# A nanobody against a colicin E3/pyocin S6 family cytotoxin

A leucine in one of the target's loops meets three residues of the starting binder's CDR3, through both its side chain and its backbone. The target is an Actinomycetes cytotoxin of the colicin E3/pyocin S6 family, possibly just one domain of it, and the binder is a nanobody. All structures and outcomes here come from computation rather than experiment.

Target: MVWSPIPEDCFLRNLRQIYKYGERRWVSEDGKRIYTWDGEHGGEVEVYDKRGRHLGVVHPFSRALIKPAVRGRSIDV

Starting binder: QVQLVESGGGLVQPGGSLRLSCAASGSLASIDVVGWYRQAPGKQRELVAHISSKGYRYYADSVKGRFTISRDNAKNTVYLQMNSLKPEDTAVYYCNELPTVLTSPSLSYDSYYRSWGQGTQVTVSS

Predicted starting complex, target first:
Amino acid sequence: MVWSPIPEDCFLRNLRQIYKYGERRWVSEDGKRIYTWDGEHGGEVEVYDKRGRHLGVVHPFSRALIKPAVRGRSIDV
Amino acid sequence: QVQLVESGGGLVQPGGSLRLSCAASGSLASIDVVGWYRQAPGKQRELVAHISSKGYRYYADSVKGRFTISRDNAKNTVYLQMNSLKPEDTAVYYCNELPTVLTSPSLSYDSYYRSWGQGTQVTVSS
Repeated sequence: MVWSPIPEDCFLRNLRQIYKYGERRWVSEDGKRIYTWDGEHGGEVEVYDKRGRHLGVVHPFSRALIKPAVRGRSIDV
Repeated sequence: QVQLVESGGGLVQPGGSLRLSCAASGSLASIDVVGWYRQAPGKQRELVAHISSKGYRYYADSVKGRFTISRDNAKNTVYLQMNSLKPEDTAVYYCNELPTVLTSPSLSYDSYYRSWGQGTQVTVSS
């Protein structure tokens, strides 16, 4: 299994990175979105709202929504 | 508002090829990310591939290496070249604009999807 590192062209590189509960996260400029990196499948970005509810998966370069929200998936905020 | 219209479907044998076209009624350059979706009977519509205005491409795992998406802004058309077709590829294919994290504060399918077209049927059968 190959875990992809975060590419230089990924939009996460321009966002504020934080650590919470021992895990890296990125926060949108308006504070409404939380992102996490998933190095599987060539690299994907998980998206959560400010309450930690899953909103979907976006492509690291195009930023387009490639997978929908998974019911019940969340992250501790 | 720019409309997107699908064409190029048909009946083809396994291993065959088809090229789908997604023609924009106006300037394709005004749309950042365009994608192809497909829906087989009894299944949910799924994203197959997308291409951004900068040329970034995405492919679903089920089609990697067999399908190629391309974009021609001068002709206002996005193409899906489908090679090595399998019966599992049988579906109605649709194109549409994809929402992005930069264009949608809520990141919702419903917020940024244009109306779905009629699609174009692809049937892979011996």

Residues are numbered sequentially along each chain, without an antibody numbering scheme. Mutations are always in the binder, and each variant is compared with the reference, the best design so far.

## 1. S52D, L107F and Y113A

Is this combination an upgrade? No, it is a large predicted downgrade. In the reference, binder L107 rests against target V47, V58 and L65, while binder S52 grazes target S62 and binder Y113 has no lasting contact. The variant cannot be placed reliably. Phenylalanine may crowd the hydrophobic patch, but no mutation is isolated.

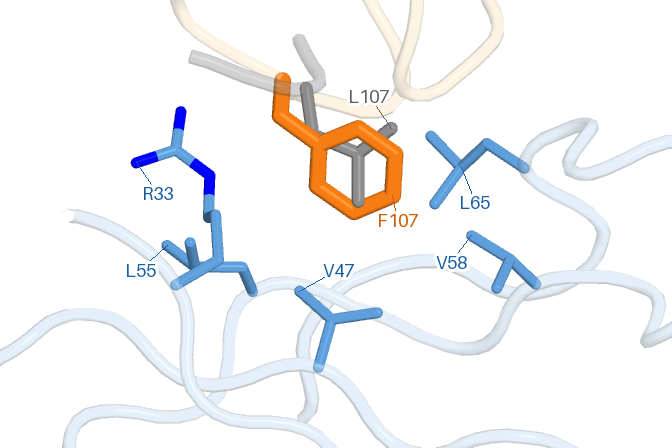
L107F is shown near target V47, V58 and L65, with the old side chain gray, the new one orange and target residues blue. The close-ups each come from a single predicted structure, whose polar contacts are dashed; the description keeps to bonds found in a majority of the models.

## 2. S108D

Does S108D help or hurt? Neither, the prediction says. Serine and aspartate both lack a steady target contact at this CDR3 position, so the charge probably has little to act on. Binder L107 picks up target L55 without evident benefit.

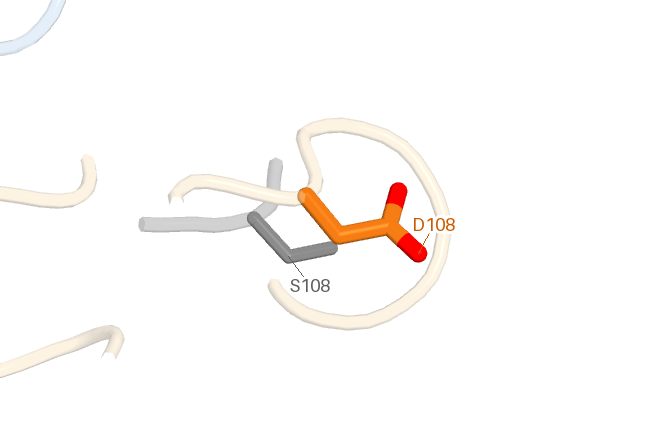
S108D is shown with no target residue close enough to draw.

## 3. Y56F, V101Y and S106E

Do these mutations make the association less stable? Yes, it is predicted to be less stable. Binder V101 starts against target F11, V58 and R63, sharing a backbone hydrogen bond with R63. Binder Y56 lies on target F61 and S62, and binder S106 brushes target R33 and L55. Tyrosine might be too large for the valine's space, but the variant's pose is too uncertain to tell.

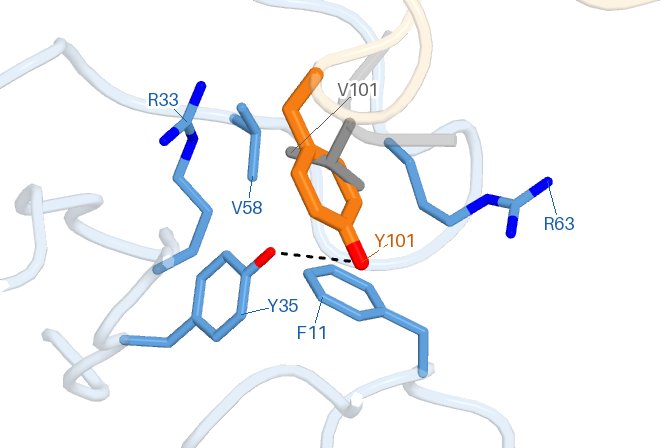
V101Y is shown near target F11, V58 and R63.

## 4. V33L, Y56P and Y109K

Would these mutations disrupt binding? Yes, severe disruption is predicted. Two aromatic rings go at once: binder Y56 from target F61 and S62, and binder Y109 from target L65 and P68. Binder V33, against target A64, also grows. Lost ring packing is a plausible cause, though no dependable pose emerges to confirm it.

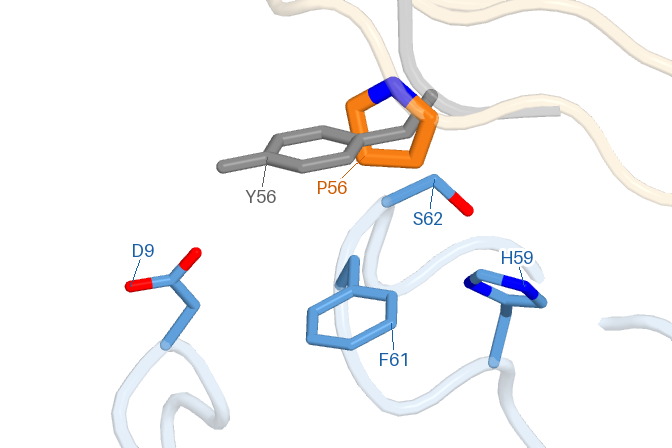
Y56P is overlaid on the earlier pose near target F61 and S62.

## 5. S52H

Can you tell whether S52H damages the interface? Predicted binding likely holds. The larger histidine turns a glancing touch on target S62 into packing, and binder L107 gains target L55. Covering a small polar residue apparently adds little.

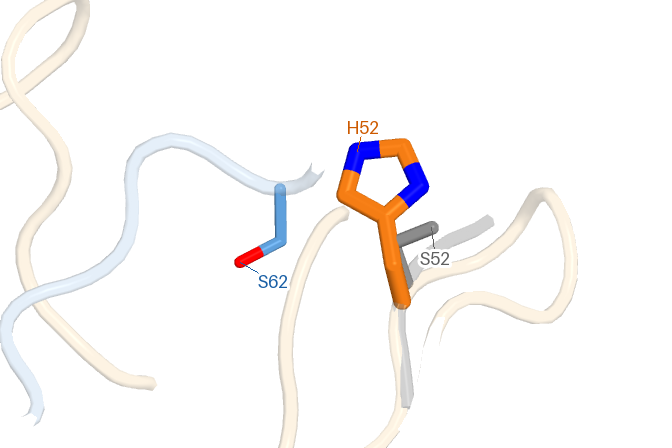
S52H is shown beside target S62.

## 6. Y56W

If the Y56W variant were made, would it lose its grip? No, its modelled grip stays about the same. Tryptophan keeps the tyrosine's contact with target F61 but drops S62. This suggests that the aromatic partner matters more to this CDR2 position than the serine does.

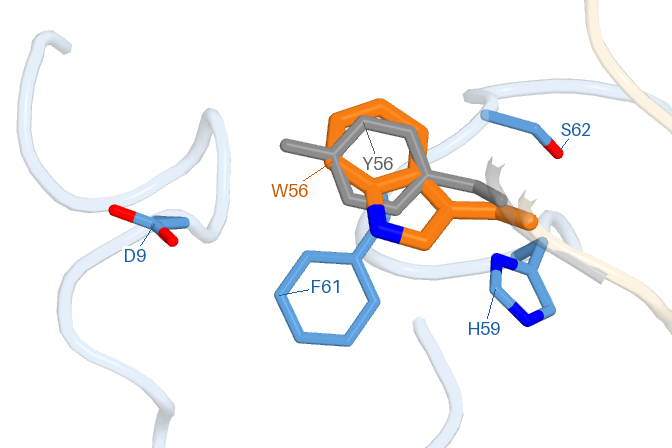
Y56W is shown near target F61 and S62.

## 7. Y56R

Is Y56R an upgrade? No, it is computed to be a major downgrade. The ring against target F61 and S62 becomes a flexible, charged chain, and the binder has no convincing placement. Since tryptophan is tolerated, the position seems to need a broad, uncharged face.

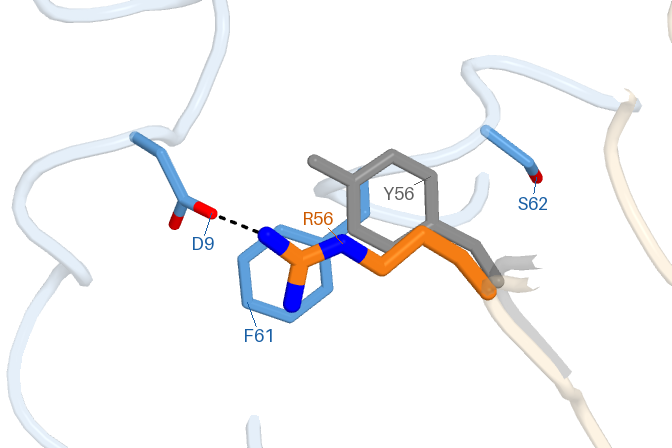
Y56R is shown near target D9, F61 and S62.

## 8. S104Q

Does S104Q help or hurt? It is expected to do neither. Binder S104 hydrogen-bonds through its backbone to target R33, whereas the glutamine variant only skims that arginine. The bond therefore looks dispensable.

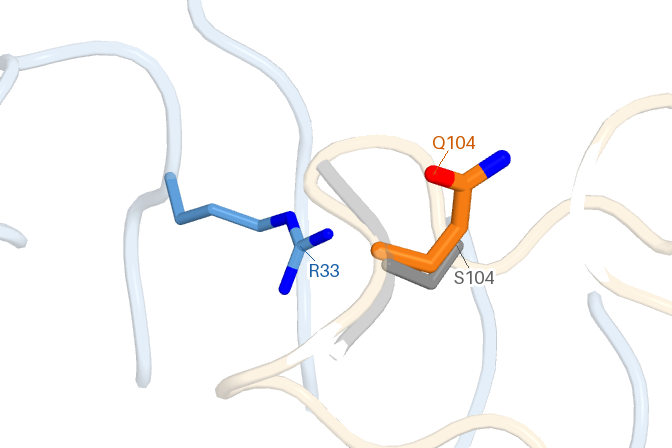
S104Q is shown beside target R33.

## 9. P99I

Does P99I make the association less stable? Yes, much less stable in the model. Binder P99 nestles against target L65, and their backbones share a hydrogen bond. With isoleucine, no trustworthy pose remains. Both side chains are nonpolar, so the likelier loss is proline's ring, which restricts the backbone and may hold CDR3 in shape.

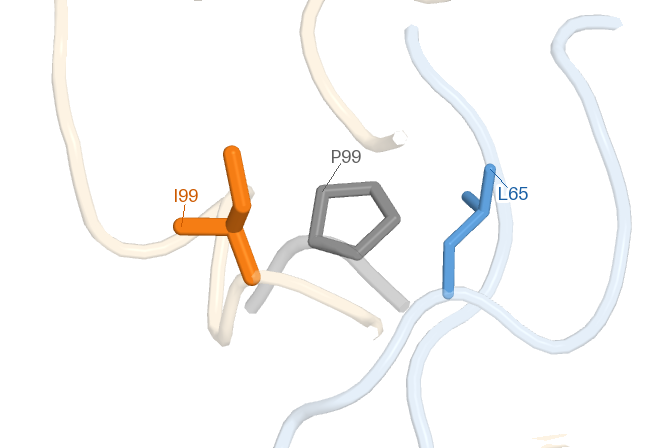
P99I is shown beside target L65.

## 10. Y58R

Would Y58R disrupt binding? Yes, predicted binding is badly disrupted. Binder Y58 spans target H59 and I66, and the arginine variant cannot be positioned with confidence. A flat ring probably covers these residues better, and positive charge may be unwelcome near target K67.

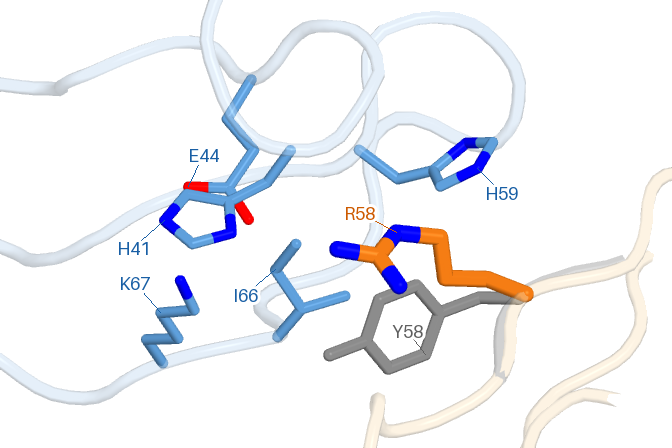
Y58R is overlaid on the earlier pose near target H59, I66 and K67.

## 11. Y109W

Can you tell whether Y109W damages the interface? It likely benefits predicted binding instead. Tryptophan keeps the tyrosine's contacts with target L65 and P68 and also reaches I66, so its larger ring presumably buries more of this nonpolar stretch. Binder V101 also gains target Y35, and binder L107 gains target L55. This variant becomes the reference, carrying Y109W forward.

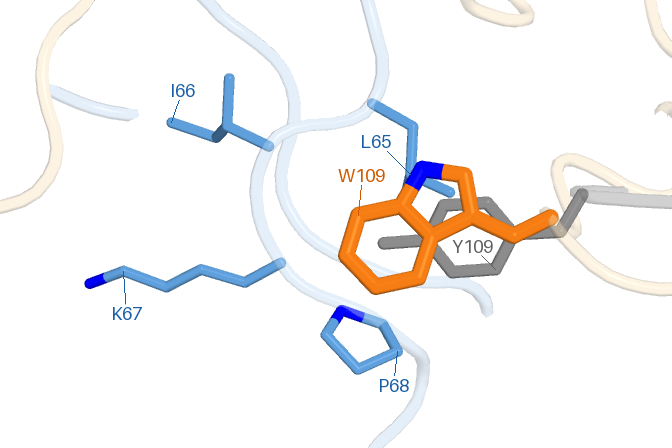
Y109W is shown near target L65, I66 and P68.

## 12. L98F, L107Q and S108D

If this variant were made, would it lose its grip? Yes, the modelled grip loosens. Binder F98 only grazes target A64 and L65, where leucine sat against A64. Binder Q107 leaves target V47, V58 and L65, keeping L55 and adding D49, while D108 loses serine's faint touch on target L65.

Binder W109 gains a hydrogen bond to the backbone of target L55 but loses P68, and binder H50 stops packing against target H59 and S62. The lost packing may outweigh the new polar contacts.

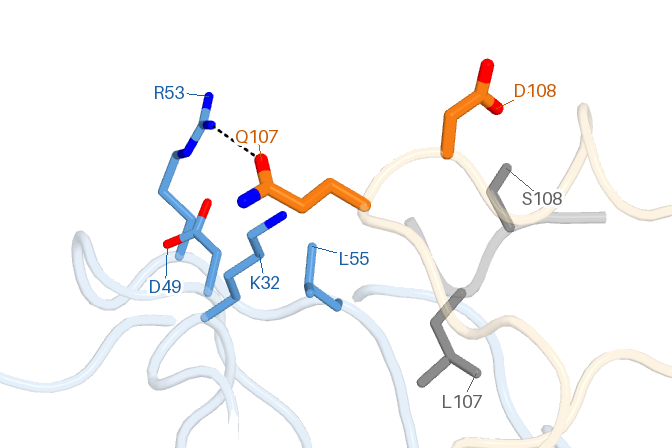
L107Q and S108D are shown near target D49, R53 and L55, with the old binder overlaid on the new pose.

## 13. L98F

Is L98F alone an upgrade? No, it is a predicted downgrade. Again, leucine's packing against target A64 gives way to light touches on A64 and L65, and binder H50 loses its packing against target S62. The rigid ring seems to fit this pose less well.

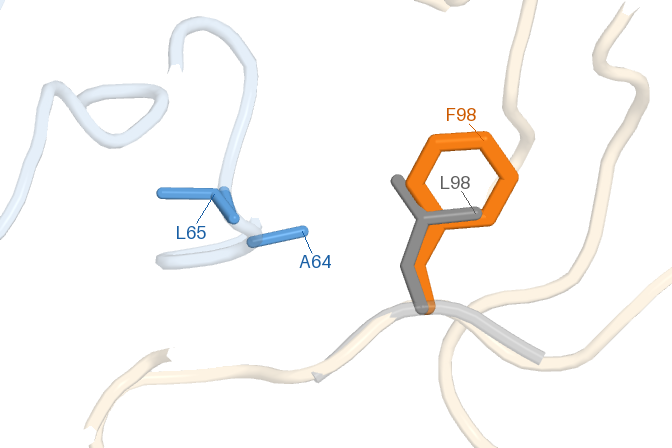
L98F is shown near target A64 and L65.

## 14. Y56R, Y58V and S106K

Do these mutations help or hurt? They hurt greatly in the prediction, leaving no reliable pose. The binder loses both CDR2 rings, which cover target F61, S62, H59 and I66, and gains a lysine at position 106, near target R33. The earlier result for Y56R suggests it could suffice, but the shares cannot be separated here.

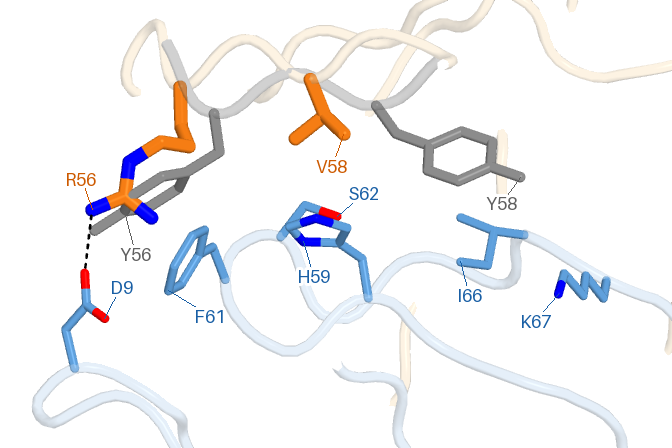
Y56R and Y58V are shown near target H59, F61, S62 and I66.

## 15. L98F, L107Q and Y113A

Do these mutations make the association less stable? No, it is computed to become far more stable. The pose shifts: binder Q107 leaves the patch of target V47, L55, V58 and L65 for R71, and binder L102 now covers target V47, L55 and L65. Binder H50 trades target H59 and S62 for packing against A64 and a hydrogen bond to the L65 backbone. Binder F98 only brushes target A64 and L65, and position 113 has no steady contact before or after.

The gain plausibly comes from the rearrangement, with another leucine taking over the hydrophobic patch. This variant differs from variant 12 at both 108 and 113, so no single mutation earns the credit. All three join Y109W in the new reference.

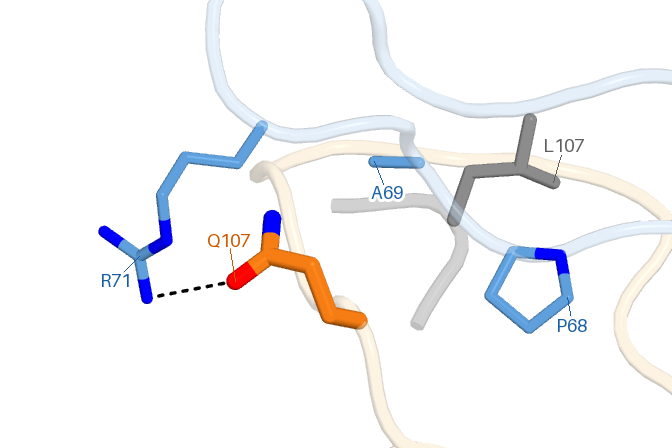
L107Q is shown near target P68, A69 and R71, with the old binder overlaid on the new pose.

## 16. Y112G

Would Y112G disrupt binding? Yes, heavy disruption is expected. In the reference, binder Y112 lies against target L65, and with glycine no credible pose is found. Removing the ring probably uncovers that leucine and may also make CDR3 too flexible.

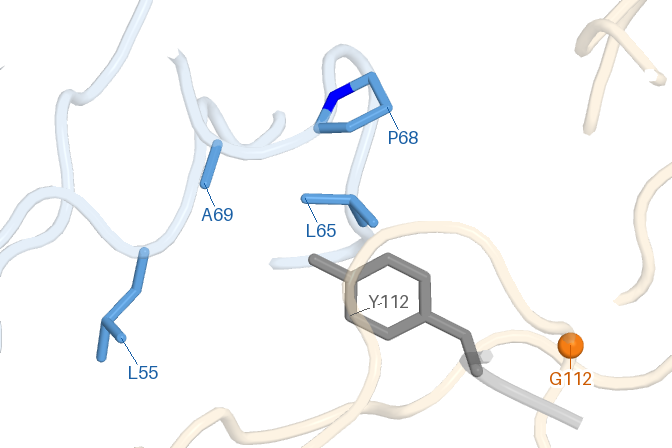
Y112G is overlaid on the earlier pose near target L55, L65 and P68.

## 17. F98T, L102V and S108G

Can you tell whether these mutations damage the interface? Predicted binding likely suffers a great deal. The pose shifts, and binder V102 merely skims target F11, Y35 and R63, where leucine covered V47, L55 and L65. Binder T98 packs against target A64 more closely than phenylalanine did, and position 108 swaps a faint touch on target P68 for one on R33.

Binder H50 hydrogen-bonds to target S62 again in place of the L65 backbone. Binder P105 loses target R53, and binder S106 loses its backbone bond with target A69. Valine may be too short for the patch, although it is not tested alone.

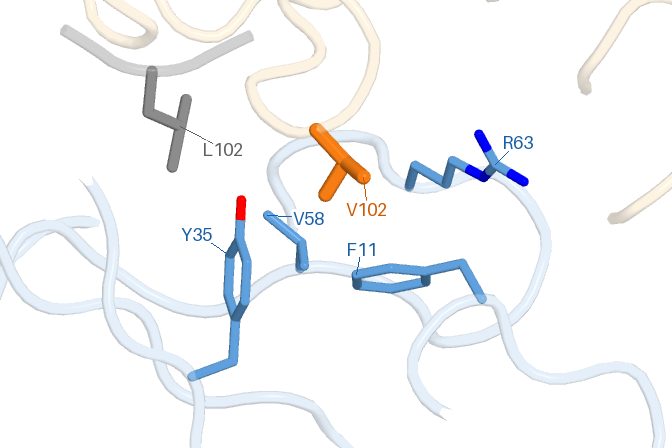
L102V is shown near target F11, Y35 and R63, with the old binder overlaid on the new pose.

## What the target wants

The best design is variant 15, carrying L98F, L107Q, Y109W and Y113A. Its interface is modelled with confidence, and it is predicted to bind far better than the start.

Final binder: QVQLVESGGGLVQPGGSLRLSCAASGSLASIDVVGWYRQAPGKQRELVAHISSKGYRYYADSVKGRFTISRDNAKNTVYLQMNSLKPEDTAVYYCNEFPTVLTSPSQSWDSYARSWGQGTQVTVSS

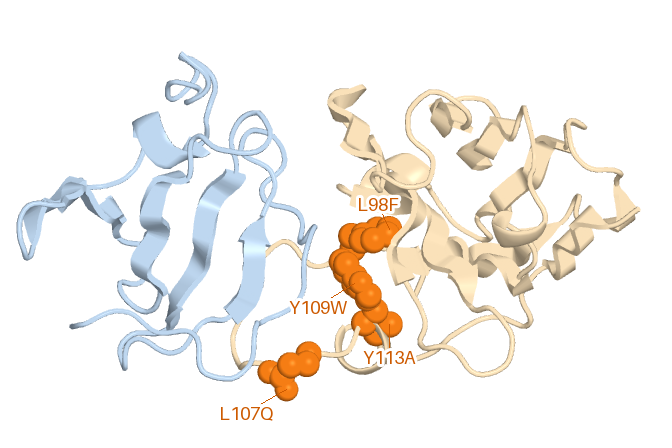
The final complex is shown with the target pale blue, the binder pale orange and the side chains that differ from the start as orange spheres.

The predictions favor nonpolar cover around target L65: a rigid proline at binder 99, tryptophan at 109 and tyrosine at 112. They also favor a leucine on target V47, L55 and L65, supplied in the final pose by binder 102 while Q107 meets target R71. Hydrogen bonds to the target backbone, from binder H50 and P99 to L65 and from binder S106 to A69, accompany this packing.

In CDR2, the predictions favor aromatic rings: tyrosine or tryptophan at binder 56 against target F61, and tyrosine at 58 across target H59 and I66. Binder positions 52, 104 and 108 tolerate the single changes tried in the starting pose.

They disfavor arginine at binder 56 or 58, isoleucine at 99 and glycine at 112. L98F is unfavorable alone yet belongs to the best design, so the final combination is best kept together.